Researcher: An arginine sits beside a nonpolar pocket on our target, alpha-ribazole phosphatase from Oxalobacteraceae.

The target sequence is MRLHLVRHPKPSIPGDAGEVCYGSTDLTVSDHENVRVLGLLIQVLPTKAPAILFSSPLQRCAALARQLSEERHWPAPTFDARLAELDFGYWEMQRWSNIPRPEIDAWANAMVDYRPGGGESVTQMAVRVGEFYRDLQQRASERQPQSEEVIVMCHAGTIRLLLACQKICPRPADLFNRTVIVKIAQQAAGTPHAIGYGEVVSLSLE

The starting minibinder, our first baseline, is MRELSVSEVEEIFGDSFDDVVEELKEDENSREIGFPEEETKELQIFQYTDDDGNIYIFIIYGDEAFFYEK

The predicted pose of the binder on its target:
Amino acid sequence: MRLHLVRHPKPSIPGDAGEVCYGSTDLTVSDHENVRVLGLLIQVLPTKAPAILFSSPLQRCAALARQLSEERHWPAPTFDARLAELDFGYWEMQRWSNIPRPEIDAWANAMVDYRPGGGESVTQMAVRVGEFYRDLQQRASERQPQSEEVIVMCHAGTIRLLLACQKICPRPADLFNRTVIVKIAQQAAGTPHAIGYGEVVSLSLE
Amino acid sequence: MRELSVSEVEEIFGDSFDDVVEELKEDENSREIGFPEEETKELQIFQYTDDDGNIYIFIIYGDEAFFYEK
């Protein structure tokens, strides 16, 4: 199986106020930015229809996935809530500089277990993303020797976790227990990976 | 973890606070930790492990930096 991971386009955030924390907030994307990224994807992605076009249900992913499907005459997107970005709880829509320093310190001290804003920890997100990845490993195992194309419209955090899953659990039938999930979360949070808006990261699943 | 003062950092690392921050950002024993990574880096969190195995956290938060021993 070949997996193409797509980061959503740049969301519209009110004002020029600088960096804002968001994950679960259902931000929209301007028509101009959607058209820009759609044009990039048409040039980069295979012209052959994927077996499945997965998408996060958040609008910044879902809108682009529908437009890509319509433009290419591909199958309608399959929406999966496990692909959603980290929920930052009460930190959502705050400037990073406005988040109280004691909460930032607590996050830095226990990055994968702390729940920012009372939302999700990285370990909690790794559980749901890991379950999605394991389902893909089982699908790839059942369809050997024939490799299929799968597209996943998702978020920076989701992509980092999927890359960590592939690095730590490269083989089908690897058991996802608590120790493995924590390693996946630690790998994702401890390995910087710059992923641009509309960027495609491709990997192979066995 | 315990916050270190500017003077404690300067004593430990033998350089000015600002120079320590800039040097450790590029040090091979420093790792940026964080999730998810954003295009703008208004908040950066690093973990540094020295040759003796001591662990430090330093946080770049807006225009300021803060140091901790773990």

How should I read the results?

Modeller: Structures and binding effects alike are computed from modelled interfaces, not measured. That arginine is the target's R160. Mutated residues are always the binder's, and the partners they touch are the target's.

Researcher: What about F35E, K41G and E42Q? In the binder's loop, F35 fills the pocket around L86, V122, M125 and L161, K41 grazes E19, and E42 forms a salt bridge with R95.

Modeller: The predicted effect is strongly negative, and no reliable binding mode emerges. Burying a carboxylate among nonpolar groups is probably costly, though losing the salt bridge could contribute.

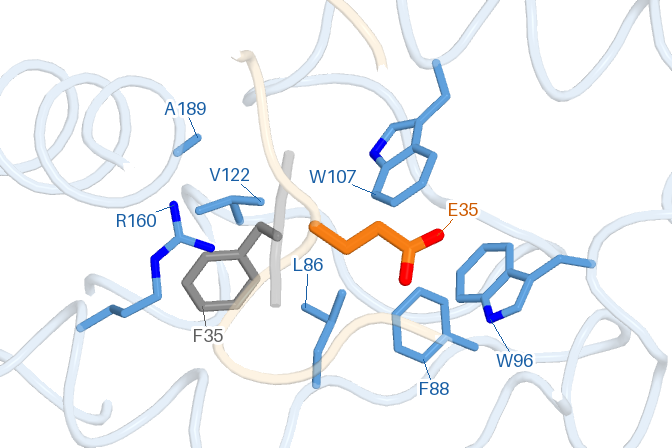
F35E laid onto the baseline pose near target L86, V122 and R160, with the old side chain gray, the new one orange and target residues blue. In every panel, a dashed line is a polar contact in that particular model; the text follows the consensus of the predictions, so the two can differ.

Researcher: And E32Q with I33L? Strand residue E32 brushes G190 and P192, while I33 rests against M111.

Modeller: This mutant outperforms in silico and becomes the baseline. L33 keeps M111, Q32 also brushes A189, and the binder's E38 gains contact with P192. Such small changes don't clearly explain the gain.

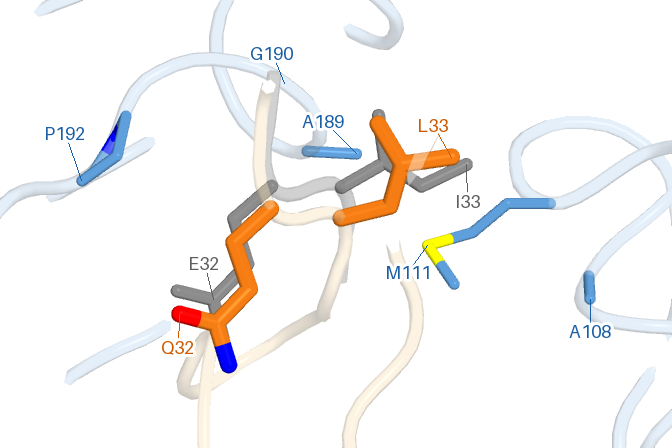
I33L and E32Q beside target M111, A189, G190 and P192.

Researcher: How do L33Y and F35R fare, replacing the M111 contact and the pocket residue?

Modeller: They are predicted to be highly deleterious. Y33 touches M111 and A189, but R35 only skims R160 and H193, and the binder shifts. A positive charge likely suits neither the pocket nor neighbouring R160.

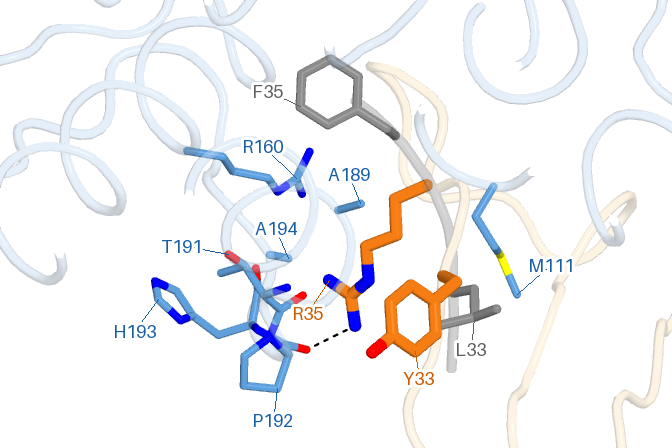
F35R and L33Y near target M111, R160 and H193.

Researcher: What of L33H with P36R? L33 meets M111, and P36 nestles against E85, F88 and A156, its backbone hydrogen-bonding to R160.

Modeller: The mutant underperforms badly in silico, with no trustworthy pose. Proline may shape this loop while offering a compact nonpolar surface, but histidine could also be responsible.

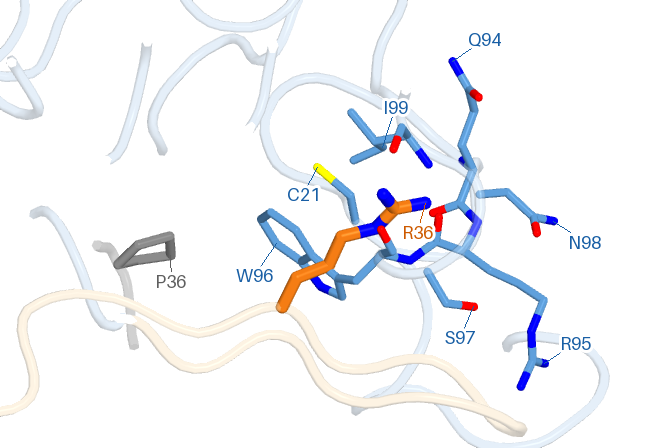
P36R laid onto the baseline pose near target R95, W96 and S97.

Researcher: Take F35I, E42D and K70D. Besides the pocket, these affect E42's bonds to R95 and S97, and K70's hydrogen bond to the N109 backbone.

Modeller: The predicted effect is heavily negative, and the binder's placement is uncertain. Isoleucine's early branch may fit the pocket poorly, and the shorter aspartates may miss those bonds.

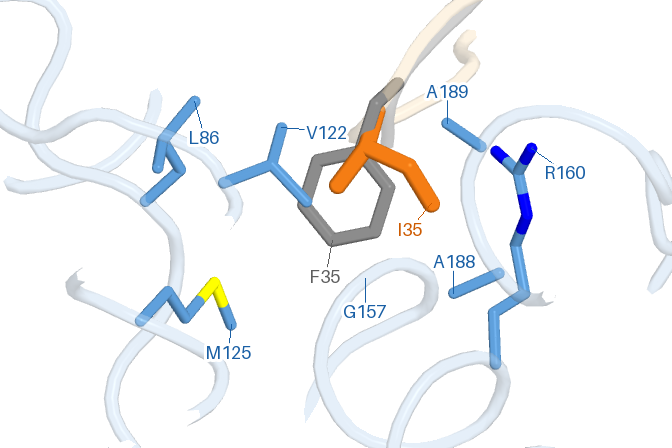
F35I among target L86, V122, M125 and R160.

Researcher: What happens with M1Q and Q32E? Terminal M1 lies against D105 and N109, and Q32 lightly touches A189, G190 and P192.

Modeller: The pair is predicted to be deleterious. Q1 keeps only N109, E32 loses A189, and the binder's K70 loses its hydrogen bond. Methionine may cover this helix better, though the reversion at 32 could matter too.

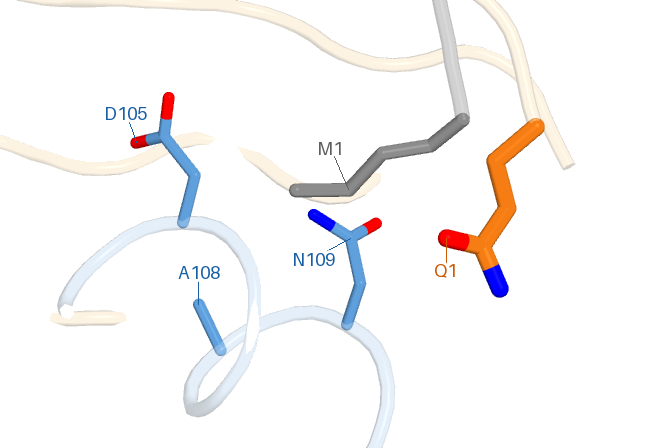
M1Q beside target D105, A108 and N109.

Researcher: And E38F with Y68A? Loop residue E38 pairs with R160 and touches P192, while strand residue Y68 hydrogen-bonds to D105.

Modeller: They are predicted to be neutral, so the baseline stays. F38 spreads across R160 and A189 through P192, whereas A68 has no stable partner. The added packing may offset the lost polar bonds.

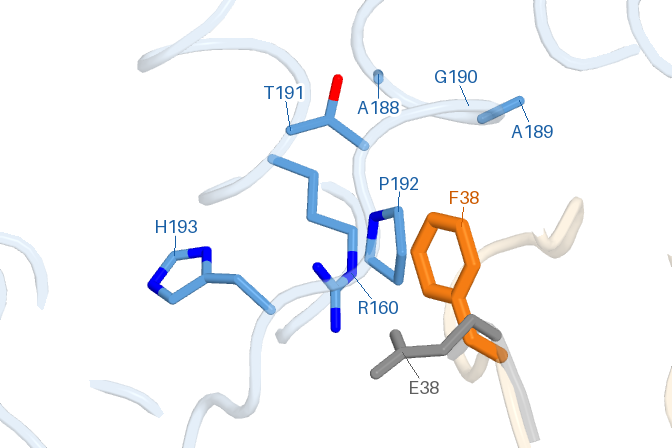
E38F against target R160, A189, T191 and P192.

Researcher: Consider Q32N, F35Y and E37D. Q32 skirts the P192 loop, F35 occupies the pocket, and E37 forms a salt bridge with R7.

Modeller: This combination falls far behind the baseline in silico. N32 touches P192 and D37 keeps R7, but Y35 meets W107, V122 and A189, losing L86, M125 and L161. The pocket probably accommodates a hydroxyl poorly.

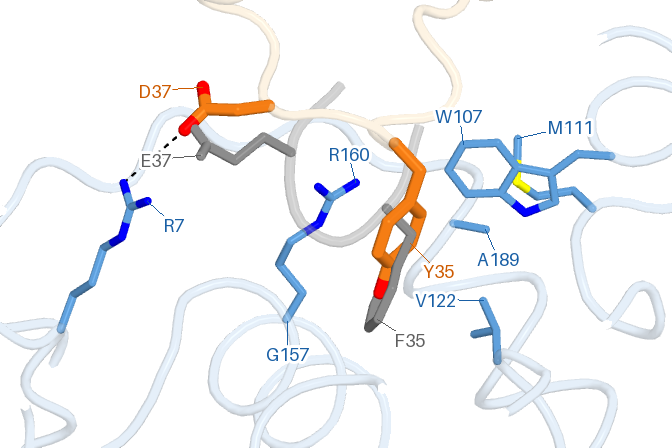
F35Y and E37D near target R7, W107, V122 and A189.

Researcher: What about the strand mutations L43M and F66L? L43 contacts W96 and I104, and F66 leans on R101.

Modeller: The predicted effect is sharply negative. Both keep their partners, yet the binder's E3 loses its R101 salt bridge, I59 loses I104, and Y61 loses its bond to the S97 backbone. The original shapes may seat the sheet better.

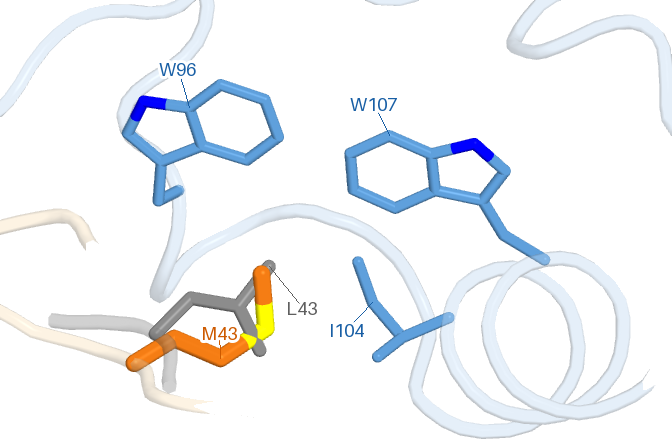
L43M beside target W96, I104 and W107.

Researcher: How about F35L and K70Q, changing the pocket residue and the link to N109?

Modeller: The mutant performs about level with the baseline in silico and is not kept. L35 touches V122, G157, R160 and A188, while Q70 only grazes N109. Leucine, nonpolar and branching farther out than isoleucine, seems an acceptable substitute despite reaching less of the pocket.

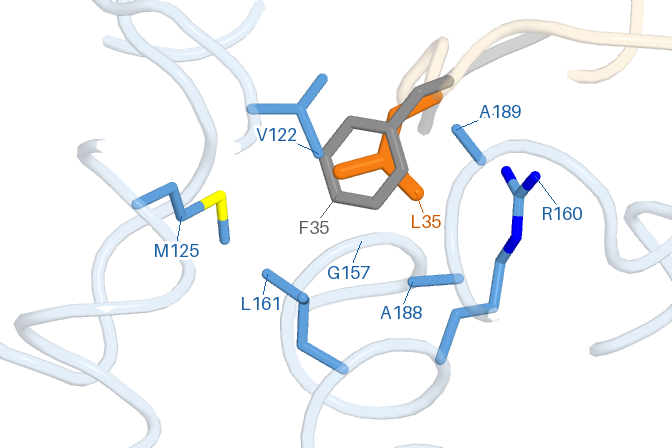
F35L among target V122, G157, R160 and A188.

Researcher: And G34N with E38S? G34's backbone hydrogen-bonds to R160 and A189, and E38 pairs with R160.

Modeller: The predicted effect is negligible, leaving the baseline unchanged. N34 keeps both backbone bonds and adds a side-chain bond to R160, perhaps compensating for the lost salt bridge. S38 lies against P192 and H193.

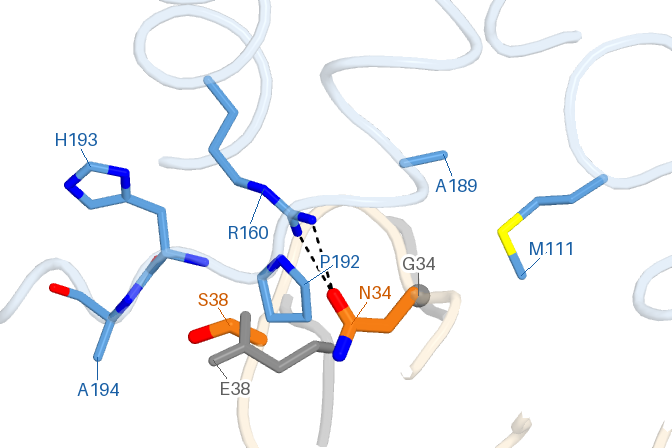
G34N and E38S near target R160, A189, P192 and H193.

Researcher: What do E38Y, T40S and I59Y do? E38 engages R160, loop residue T40 touches W96, and strand residue I59 covers I104 and A108.

Modeller: Together they are predicted to be neutral and are not adopted. Y38 moves to W96 and W107, S40 hydrogen-bonds to E19, and Y59 bonds to R101 and D105 while keeping I104. Losses around A189 may cancel these gains.

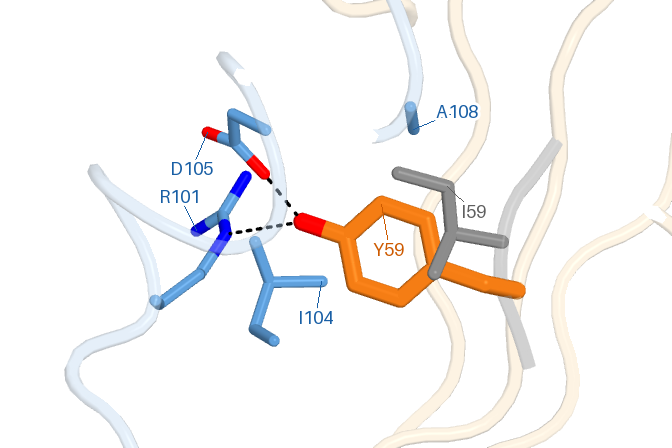
I59Y beside target R101, I104, D105 and A108.

Researcher: What of T40I, I59L and F66E, where the originals touch W96, the I104 and A108 patch, and R101, respectively?

Modeller: They underperform by a wide margin in silico, without a dependable pose. Glutamate might seem suited to R101, but the ring's packing may matter more. The mutations' effects cannot be separated.

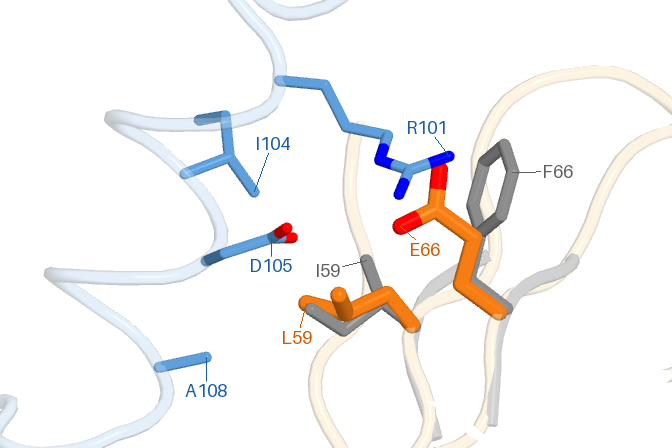
I59L and F66E laid onto the baseline pose near target R101, I104 and A108.

Researcher: And F35V with Y61P? F35 sits in the pocket, while Y61 touches I104 and hydrogen-bonds to the backbones of S97 and I99.

Modeller: This mutant is predicted to be severely deleterious, and no convincing complex forms. Valine probably underfills the pocket, while proline removes the hydroxyl and may disrupt the binder's strand.

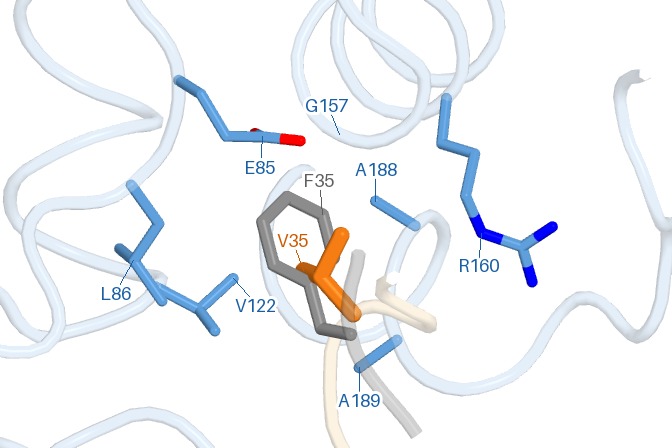
F35V among target L86, V122, R160 and A188.

Researcher: How about T40S, K41E and F46Y? T40 touches W96, K41 pairs with D16 and contacts E19, and F46 has no steady partner.

Modeller: They are predicted to be beneficial and form the new baseline. S40 hydrogen-bonds to E19, as does E41's backbone despite the like charges, and the binder's E42 gains a bond to the W96 backbone. Y46 still has no steady partner. The loop may be better anchored, but T40S also appeared in a neutral mutant, so no single mutation earns the credit.

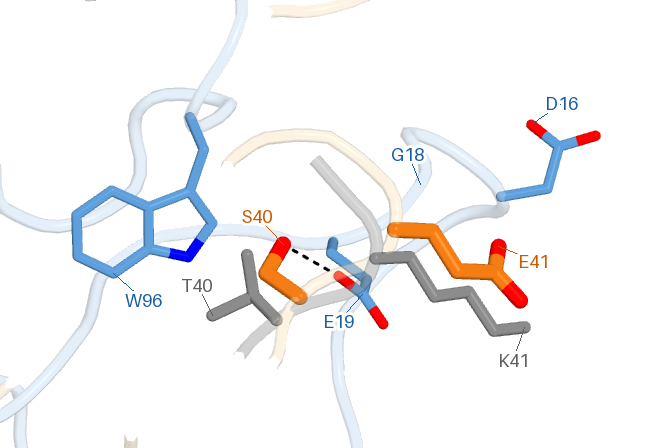
K41E and T40S near target D16, E19 and W96.

Researcher: What about M1V, E37Y and E41N? M1 covers D105 and N109, E37 pairs with R7, and E41 bonds to E19.

Modeller: The predicted effect is strongly negative. V1 keeps only N109, Y37 trades R7 for Y22 and W96, and N41 loses steady contact. The new aromatic packing apparently cannot repay the lost anchors.

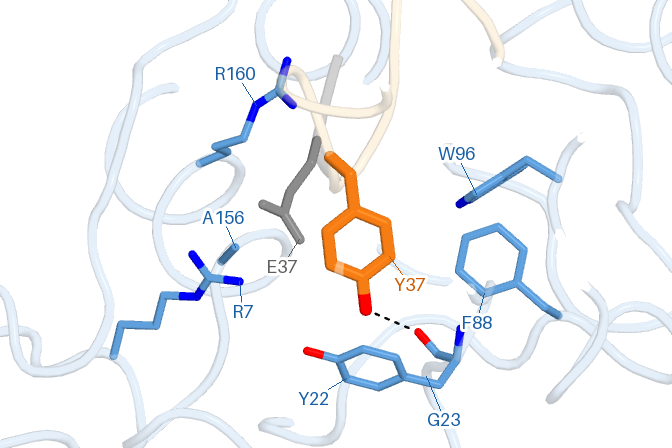
E37Y near target R7, Y22 and W96.

Researcher: Which design comes out best, and what does this target want?

Modeller: The design carrying E32Q, I33L, T40S, K41E and F46Y far outperforms the start in silico, with a confidently predicted interface.

Its sequence is MRELSVSEVEEIFGDSFDDVVEELKEDENSRQLGFPEEESEELQIYQYTDDDGNIYIFIIYGDEAFFYEK

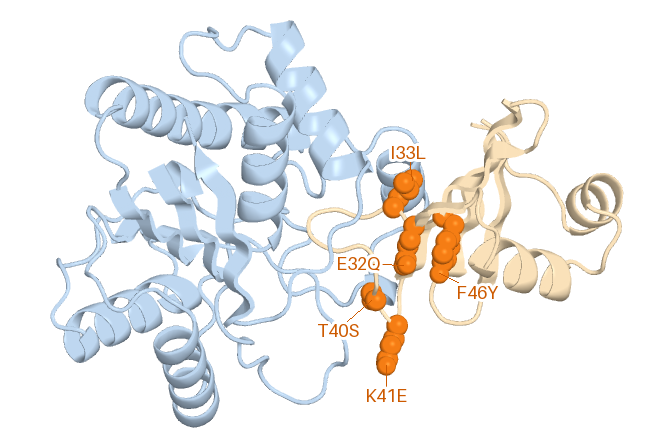
The final complex, with the target pale blue, the binder pale orange and the changed side chains as orange spheres.

Modeller: The predictions favor phenylalanine at binder position 35, with leucine tolerated, beside P36 and a backbone bonded to the target's R160. They favor acidic residues at 37 and 42 facing the target's R7 and R95, and hydrogen bonds from 40 and 41 to its E19. On the binder's sheet, L43, I59, Y61 and F66 supply nonpolar or aromatic cover for the target's W96, R101 and I104, while positions 38 and 68 appear more permissive. Although these lessons come from combined mutations, the predictions discourage charge, a hydroxyl or early branching at 35, proline at 61, and assuming that similar nonpolar side chains are interchangeable on the sheet.